# Substitutions in an antibody Fv against a DUF4440 domain-containing protein

The target is a bacterial DUF4440 domain-containing protein: MSGAGLPADAALAAGLEVLERALHAPAVRADPERLDALLDEDFSEIGSSGQCYGRDAALQEIPLERAQVLIESEQYAVWLLADGLAQVRYRSRHYLDGQPQGWVLRSSLWRRHGDGWRMLFHQGTPEAR

The starting Fv, with heavy chain (HC) and light chain (LC) each numbered sequentially: VH: EVQLVESGGGLIQPGGSLRLSCAASGFKFRVYPMSWVRQAPGKGLEWVSVILISGDTHYADSVKGRFTISRDNSKNTLYLQMSSLRAEDTAVYYCARLYQNAFEYWGQGTMVTVSS VL: DIQMTQSPFTLSASVGDRVTITCRASQSVGNFLNWYQQKPGKAPKLLIYANDELQSGVPSRFSGSESGTDFTLTISSLQPEDFATYYCQQGYTLPWTFGQGTKVEIK

In silico complex, binder last:
């Protein structure tokens, strides 16, 4: 599925994939300070369940997700939408206590923050059967 | 190093008011829920109040309407405003940082004595 | 409210003993059962969180286990510094509640 902007160059695409994958790591998800460093001050998300979360709710709730131990992700594509604004698309699934859940299509917006990037928005949509 | 230092305890008459403070250092204060827990002399532990990252607050029934928890993230300080104090409020009051709804780090406590 | 019932209230043991302390929750507490150690005149110290996760800096002789709503703190070989009072606490539903404590004393 093509993005609305230009494909990101290889260095930017690799860097943003690394940041996206950092948010999947159990150690990062359990650590409020590491989460805070990766989330934009205006961060919001629409979860695959349809629940909407702001930044404070995400920082409160993500560390409490003990049962979500492992996230698998693939098929990353990165688009530069504007100066300092990029979109990351991919699919992922969670393993809850070793049991794989269904695939979810993901879209994240990343905004430049100083010399780095922070996630501004995330949305998951369950993959069609 | 995580540090939590409570202050503001003392002797007060029933019906009086006190404000407890907890100075935090060594961590990013604003991204942790914070709580007060108390222990009457020779007794067990009792949860008093919590303030969440969102600013939402919750209280034990025994203090609801009389105590107000608050925080100032710019000063890394947690507060407990206590009013209409009663003898049963006599306790050591601990400030605690929460992790996974456990009281992960505790201050050394400040004693509040409510006595005529 | 979830009530936490600890047993025993007092336990006499010798250095080297295997010690078990039991905590029963009046209903499910999910993965939010925590254990604390408190020595006289000191603040409590977190030992175990999330039912069985060992807090950083806590010796591996401490462990937690669960069966339904029954939780057990185990000290595999009691050391002189382990004589203290132990509390369980649930963080699942407000109001968060503690057990009444178990004092571990020298025999």
């Amino acid at each position: 599925m093509s993005g609305a902007g230009l494909p990101a160059d290889a260095a930017l695409a690799a860097g943003l994939e690394v940041l996206e994958r950092a948010l999947h790591a159990p150690a990062v998800r359990a650590d409020p300070e590491r989460l805070d460093a990766l989330l934009d001050e205006d961060f919001s998300e629409i979860g695959s369940s349809g629940q909407c979360y702001g930044r404070d709710a995400a920082l409160q709730e993500i560390p409490l997700e003990r049962a979500q131990v492992l996230i698998e992700s693939e098929q990353y594509a990165v688009w530069l939408l504007a100066d300092g604004l990029a979109q990351v698309r991919y699919r992922s699934r969670h393993y809850l206590d070793g049991q794989p859940q269904g695939w979810v299509l993901r879209s994240s917006l990343w905004r430049r923050h100083g010399d780095g990037w922070r996630m501004l928005f995330h949305q998951g949509t369950p993959e069609a059967r | 190093e995580v540090q939590l230092v409570e202050s503001g305890g003392g002797l007060i008459q029933p019906g009086g008011s006190l404000r407890l403070s907890c100075a935090a250092s060594g961590f990013k204060f604003r991204v942790y829920p914070m709580s007060w827990v108390r222990q009457a002399p020779g007794k067990g532990l009792e949860w008093v109040s919590v303030i969440l990252i969102s600013g939402d607050t919750h209280y034990a029934d025994s203090v609801k309407g009389r105590f107000t928890i608050s925080r100032d993230n710019s000063k890394n300080t947690l507060y407990l405003q206590m009013s209409s104090l009663r003898a049963e409020d006599t306790a050591v009051y601990y400030c605690a940082r929460l992790y996974q709804n456990a009281f992960e780090y505790w201050g050394q406590g400040t004693m509040v004595t409510v006595s005529s | 409210d979830i009530q936490m019932t600890q047993s025993p209230f007092t336990l006499s043991a010798s250095v080297g003993d295997r010690v078990t302390i039991t905590c029963r929750a009046s209903q499910s507490v999910g993965n939010f059962l925590n254990w604390y150690q408190q020595k006289p005149g000191k603040a409590p110290k977190l030992l175990i969180y999330a039912n069985d996760e060992l807090q950083s800096g806590v010796p591996s002789r401490f462990s937690g286990s669960e069966s339904g709503t029954d939780f057990t703190l185990t000290i595999s070989s009691l050391q002189p510094e382990d004589f203290a009072t132990y509390y369980c606490q649930q963080g699942y539903t407000l109001p968060w509640t503690f057990g009444q404590g178990t004092k571990v004393e020298i025999k």

Every structure and ranking here reflects how a computational model sees the interface, and none comes from an experiment.

## Trial 1: HC valine 31 to lysine, HC isoleucine 53 to tyrosine

This pair ranks far lower than the starting design, which remains the template, the best design so far on which each trial builds. HC Val31 rests against target Pro32, Glu33 and Asp36, and HC Ile53 against target Asp56, Leu59 and Gln60. The variant cannot be placed reliably. Lysine might seem suited to these acidic neighbours, but either larger side chain may crowd the target's helices.

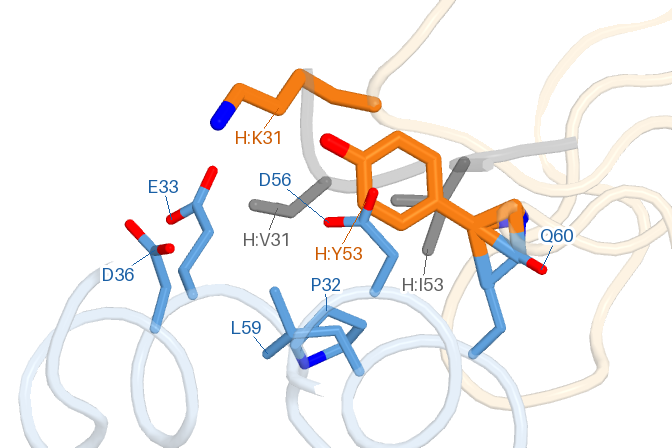
HC isoleucine 53 to tyrosine and valine 31 to lysine, with old side chains gray, new ones orange, and target Pro32, Glu33, Asp36, Asp56, Leu59 and Gln60 blue. Dashes in these pictures mark polar contacts in a single prediction; the discussion ignores those that don't recur across predictions.

## Trial 2: HC tyrosine 32 to arginine, HC isoleucine 53 to proline, HC tyrosine 99 to isoleucine

Together these substitutions rank far lower. In the template, HC Tyr32 lies against target Pro32 and Glu33 and hydrogen bonds to the latter, while HC Tyr99 bonds to the backbone of target Ala30. Isoleucine has no hydroxyl for that backbone bond, and proline may distort the loop at HC 53. With no dependable structure, the cause stays open.

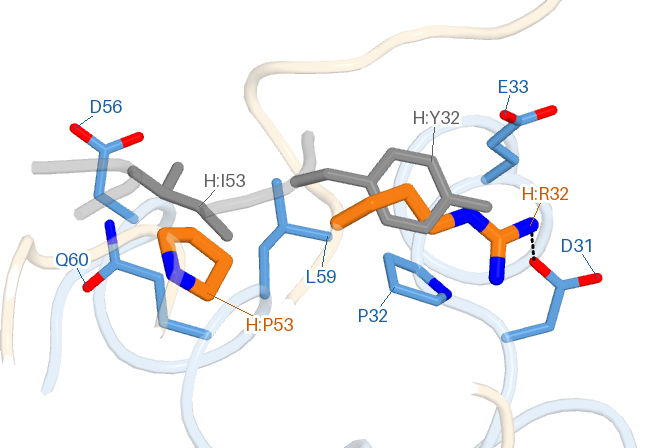
HC tyrosine 32 to arginine and isoleucine 53 to proline, near target Pro32, Glu33, Asp56 and Gln60.

## Trial 3: HC tyrosine 32 to leucine, HC tyrosine 99 to histidine, HC glutamine 100 to phenylalanine

The variant ranks far lower, and its position on the target is uncertain. Both hydrogen-bonding tyrosines are replaced, along with HC Gln100, which only grazes target Pro63 and Leu64. A leucine side chain cannot bond to target Glu33, and histidine may fall short of target Ala30.

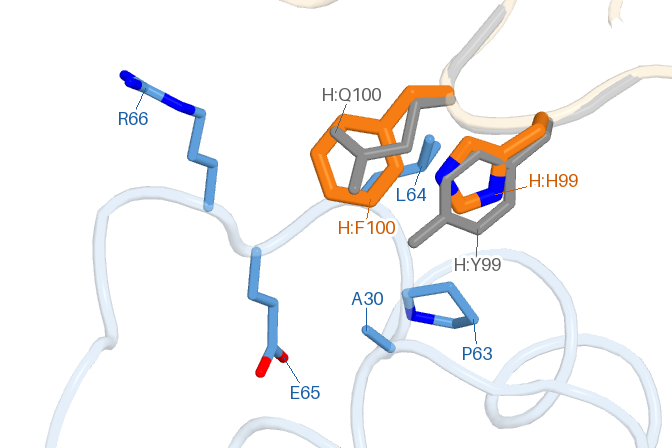
HC glutamine 100 to phenylalanine and tyrosine 99 to histidine, overlaid on the template's pose by target Ala30, Pro63 and Leu64.

## Trial 4: HC phenylalanine 27 to leucine, HC arginine 30 to histidine

With these substitutions the design ranks far lower. HC Phe27 hardly meets target Glu33, but HC Arg30 forms a salt bridge with target Asp36, despite the like charge of target Arg55 nearby. Histidine, shorter and mostly neutral, probably cannot keep that bridge, and the smaller leucine may support the loop less well. No trustworthy arrangement emerges to test either idea.

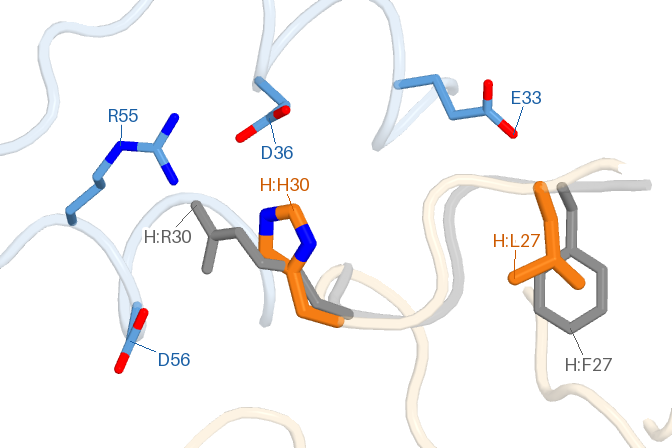
HC arginine 30 to histidine and phenylalanine 27 to leucine, with target Glu33, Asp36 and Arg55.

## Trial 5: HC tyrosine 32 to aspartate, HC isoleucine 53 to valine

The result ranks far lower and has no well-defined fit. Aspartate puts a negative charge where HC Tyr32 bonds to target Glu33, so repulsion is plausible. Valine trims one carbon from a side chain touching target Asp56, Leu59 and Gln60. That is chemically milder, though this trial cannot separate the two effects.

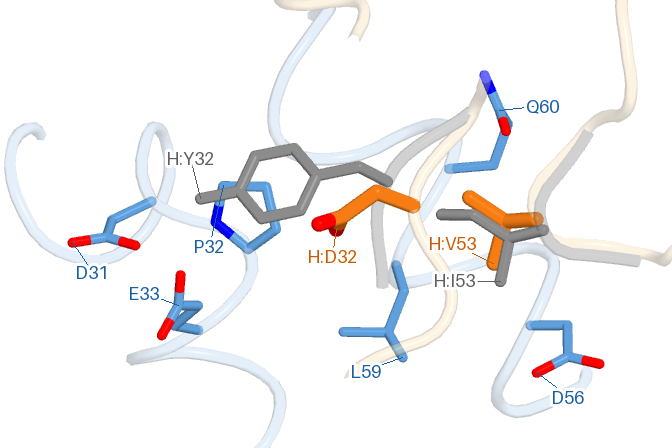
HC isoleucine 53 to valine and tyrosine 32 to aspartate, overlaid on the template's pose by target Pro32, Glu33, Asp56 and Gln60.

## Trial 6: HC valine 31 to phenylalanine, HC glutamine 100 to leucine

This combination ranks far lower. A phenyl ring may not fit where HC Val31 meets target Pro32, Glu33 and Asp36, echoing the longer lysine tried there. Leucine also removes a polar group near target Pro63 and Leu64. The new contacts are too uncertain to read.

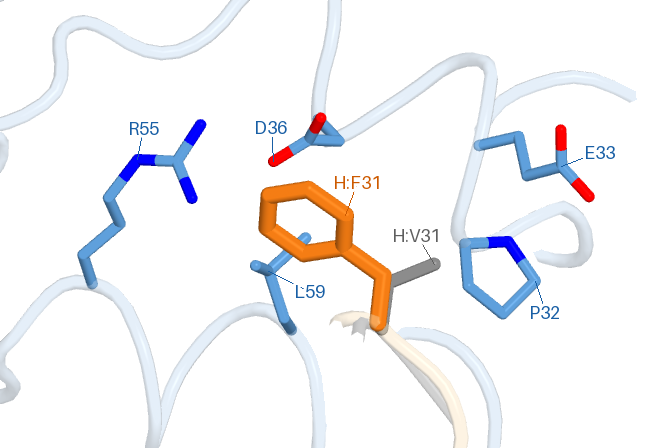
HC valine 31 to phenylalanine, overlaid on the template's pose by target Pro32, Glu33 and Asp36.

## Trial 7: HC serine 54 to aspartate, HC glutamine 100 to arginine

The pair ranks higher and becomes the template. Where glutamine only skims the surface, HC Arg100 lies against target Leu64 and hydrogen bonds to the backbone of target Pro63, Leu64 and Glu65. Carbonyls are often exposed where a helix ends, which would suit arginine's long reach and hydrogen bond donors. HC Asp54 also meets target Asp56 more closely than serine does, despite their like charges. Arginine seems the likelier contributor, but it is not tested alone.

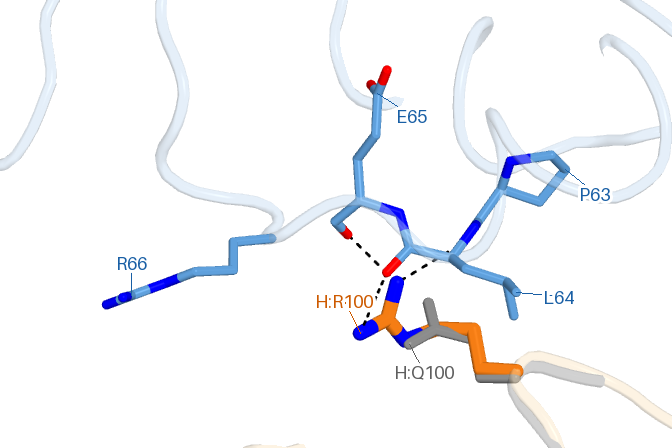
HC glutamine 100 to arginine, with target Pro63, Leu64, Glu65 and Arg66.

## Trial 8: HC isoleucine 53 to glutamate, HC asparagine 101 to tyrosine

Against the new template, this design ranks far lower. HC Ile53 contacts target Asp56, Leu59 and Gln60, and its backbone bonds to Gln60. Glutamate there may be repelled by Asp56, while tyrosine adds bulk where HC Asn101 just brushes target Leu64. Neither explanation can be checked, since the predicted complex is unreliable.

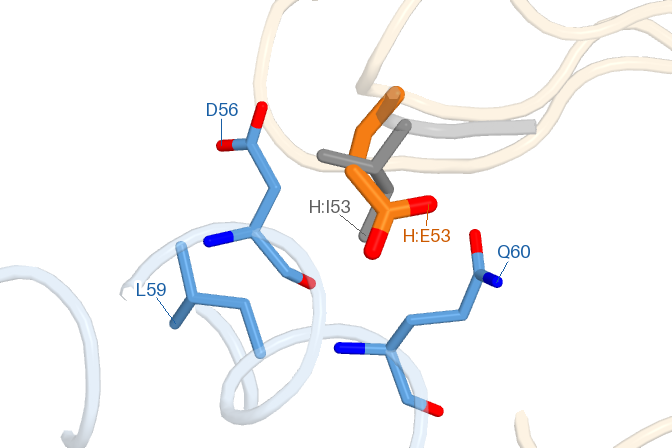
HC isoleucine 53 to glutamate, overlaid on the template's pose by target Asp56, Leu59 and Gln60.

## Trial 9: HC aspartate 54 to serine, HC arginine 100 to glutamine, LC asparagine 31 to serine

These substitutions, which restore the starting heavy chain, rank lower. HC Gln100 bonds to target Arg66 and the backbone of target Pro63, but lacks arginine's packing against Leu64 and its bonds to the Leu64 and Glu65 backbone. HC Ser54 scarcely reaches target Asp56. LC Ser31 sits closer against target Arg66 than asparagine does, apparently without making up the difference.

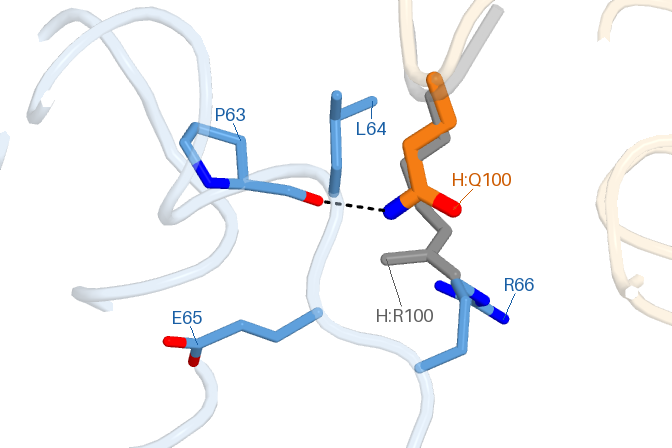
HC arginine 100 to glutamine, beside target Pro63, Leu64, Glu65 and Arg66.

## Trial 10: HC lysine 28 to isoleucine, LC asparagine 31 to aspartate

The design ranks higher, and both substitutions are carried forward. LC Asp31 turns a glancing contact with target Arg66 into packing and a salt bridge. HC Ile28 gives up lysine's packing and salt bridge with target Asp36, yet still rests against target Glu33 and bonds to it through its own backbone. The new charge pair may outweigh the lost one, perhaps because HC Arg30 already pairs with Asp36.

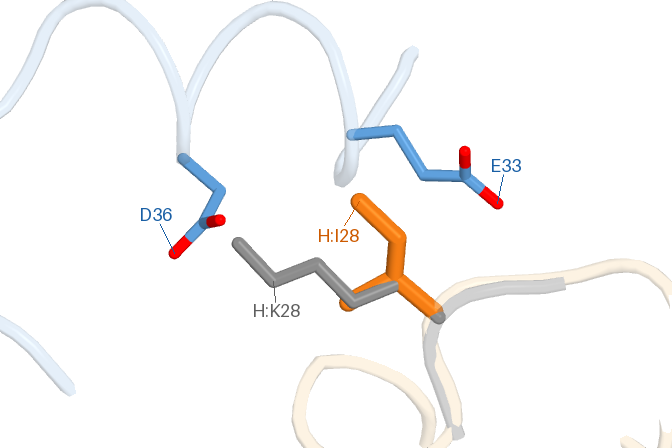
HC lysine 28 to isoleucine, with target Glu33 and Asp36.

## Trial 11: HC isoleucine 53 to valine, LC phenylalanine 32 to tryptophan, LC leucine 94 to tyrosine

This trio ranks higher and enters the template. HC Val53 loses contact with target Leu59 but stays against Asp56 and Gln60, bonding to Gln60 through its backbone. LC Trp32 covers target Leu64 as phenylalanine does, and its broader ring may suit that nonpolar side chain better. Neither residue at LC 94 touches the target consistently. The contacts do not single out a cause, but valine's acceptance here suggests that HC Asp32 is the main problem in trial 5.

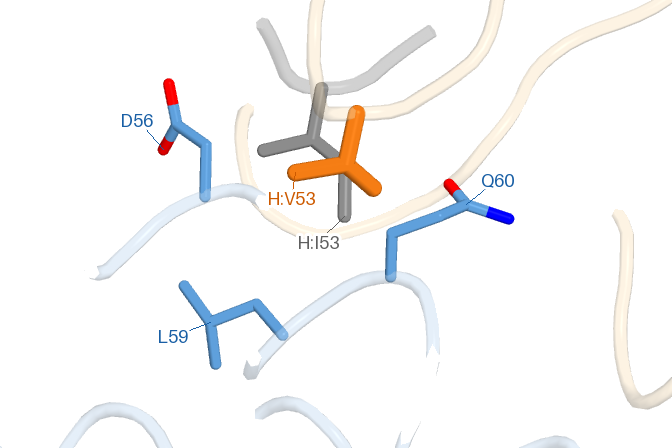
HC isoleucine 53 to valine, near target Asp56, Leu59 and Gln60.

## Trial 12: HC isoleucine 28 to asparagine, HC tyrosine 99 to asparagine

With two new asparagines, the variant ranks far lower. HC Asn28 keeps the contacts with target Glu33 and adds a hydrogen bond to target Asp36, while HC Val31 regains contact with Glu33. HC Tyr99 only brushes target Ala30 in this template, and HC Asn99 is similarly loose by target Ala30, Pro32 and Pro63. These contacts do not explain the drop, though the tyrosine ring may help shape its loop.

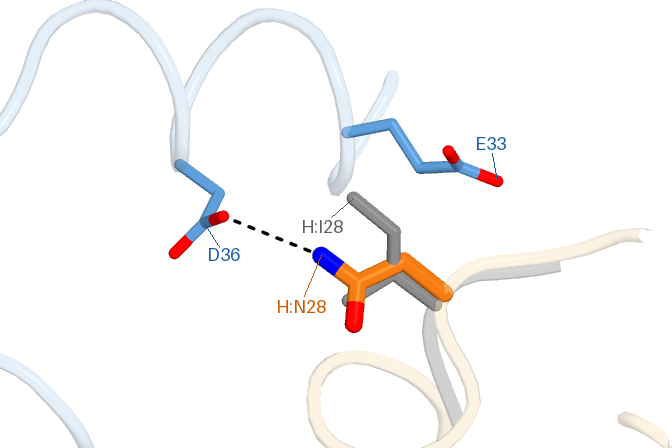
HC isoleucine 28 to asparagine, beside target Glu33 and Asp36.

## Trial 13: HC phenylalanine 27 to serine, HC proline 33 to alanine

The pair ranks far lower, with no convincing placement on the target. HC Phe27 makes only marginal contact with target Glu33, as does HC Pro33 with target Gln60. Their value may be internal: an aromatic anchor and a rigid proline could hold the first heavy chain loop in shape.

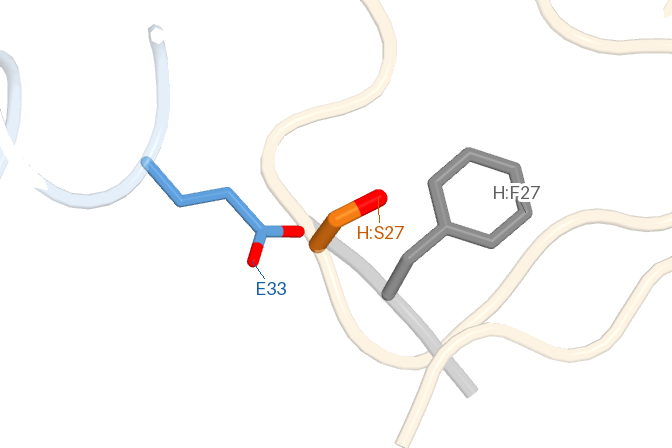
HC phenylalanine 27 to serine, with target Glu33.

## Trial 14: HC tyrosine 32 to asparagine, LC tryptophan 32 to isoleucine

Replacing both rings gives a design that ranks far lower. HC Asn32 still hydrogen bonds to target Glu33 but loses the packing against Pro32 and Glu33, although HC Val31 picks up contact with Glu33. LC Ile32 no longer holds target Leu64. Aromatic surface therefore seems important at one or both sites, even when the hydrogen bond survives.

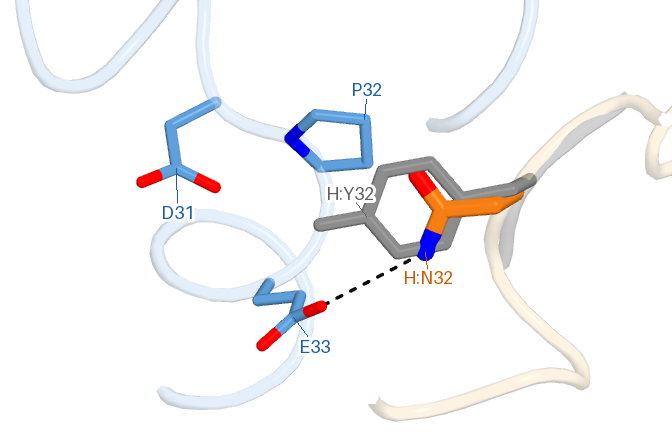
HC tyrosine 32 to asparagine, near target Asp31, Pro32 and Glu33.

## Trial 15: HC aspartate 54 to glycine, HC leucine 98 to valine

This variant ranks higher and takes over as the template. HC Asp54 by now only skims target Asp56 and Gln60, and glycine keeps a faint contact with Asp56 while removing a possible charge repulsion. HC 98 has no lasting target contact before or after, but neighbouring HC Tyr99 recovers its bond to the backbone of target Ala30. Charge relief, a subtle loop shift or both could be responsible.

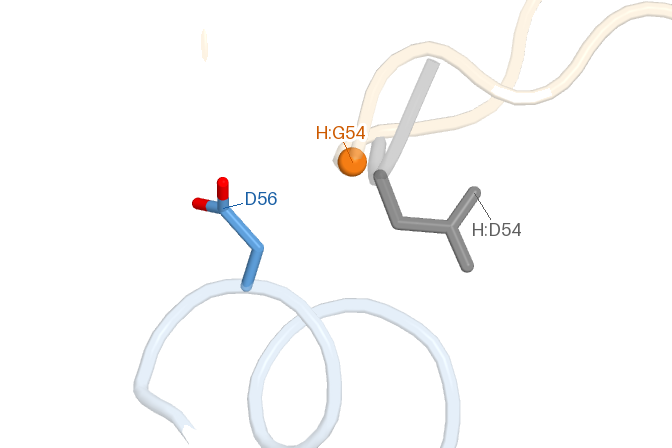
HC aspartate 54 to glycine, beside target Asp56.

## Trial 16: HC tyrosine 32 to methionine, HC arginine 100 to isoleucine

These substitutions rank far lower and leave the binder's position unresolved. Methionine cannot reproduce the bond from HC Tyr32 to target Glu33, nor isoleucine the bonds from HC Arg100 to the backbone of target Pro63 and Glu65. Nonpolar bulk alone seems insufficient at one or both positions.

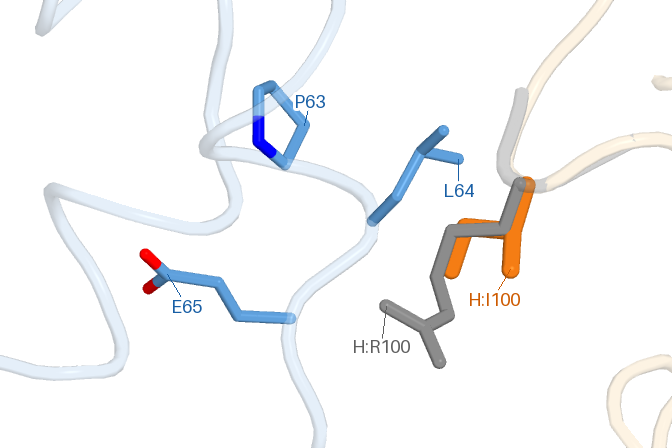
HC arginine 100 to isoleucine, overlaid on the template's pose by target Pro63, Leu64 and Glu65.

## The final design and what the target wants

The best design is the one from trial 15, which ranks far higher than the start: VH: EVQLVESGGGLIQPGGSLRLSCAASGFIFRVYPMSWVRQAPGKGLEWVSVILVGGDTHYADSVKGRFTISRDNSKNTLYLQMSSLRAEDTAVYYCARVYRNAFEYWGQGTMVTVSS VL: DIQMTQSPFTLSASVGDRVTITCRASQSVGDWLNWYQQKPGKAPKLLIYANDELQSGVPSRFSGSESGTDFTLTISSLQPEDFATYYCQQGYTYPWTFGQGTKVEIK

It carries HC Ile28, Val53, Gly54, Val98 and Arg100, with LC Asp31, Trp32 and Tyr94, and its interface is predicted with confidence.

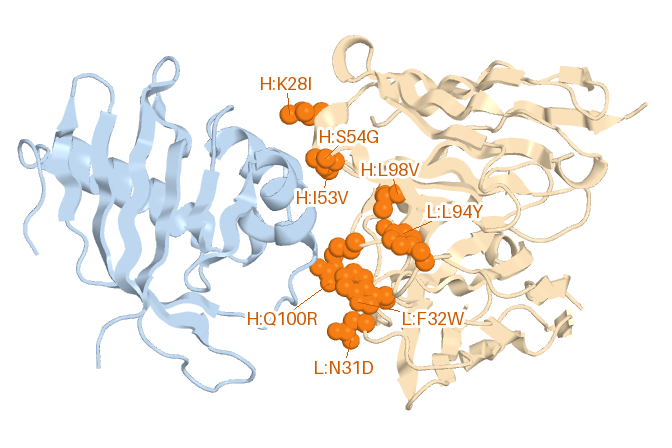
The final complex, with the target pale blue, the binder pale orange and side chains that differ from the start as orange spheres.

Along target Ala30 to Asp36, the predictions favor arginine at HC 30 to pair with Asp36, a compact valine at HC 31, and tyrosines at HC 32 and 99 to bond with Glu33 and the Ala30 backbone. HC 28 bonds through its backbone and need not be charged. Around target Asp56 and Gln60, they favor modest nonpolar side chains, with HC Leu52 against Gln60, valine or isoleucine at HC 53, and glycine alongside at HC 54. From target Pro63 to Arg66, they favor arginine at HC 100 for the backbone, a large aromatic ring at LC 32 for Leu64, and aspartate at LC 31 for Arg66.

The predictions disfavor designs that add bulk at HC 31, put tyrosine, proline or glutamate at HC 53, or replace HC Tyr32, Tyr99 or Arg100. The same goes for disturbing likely loop supports such as HC Phe27. Because every trial combines substitutions, these preferences are inferred from groups of changes and remain less certain for any single residue.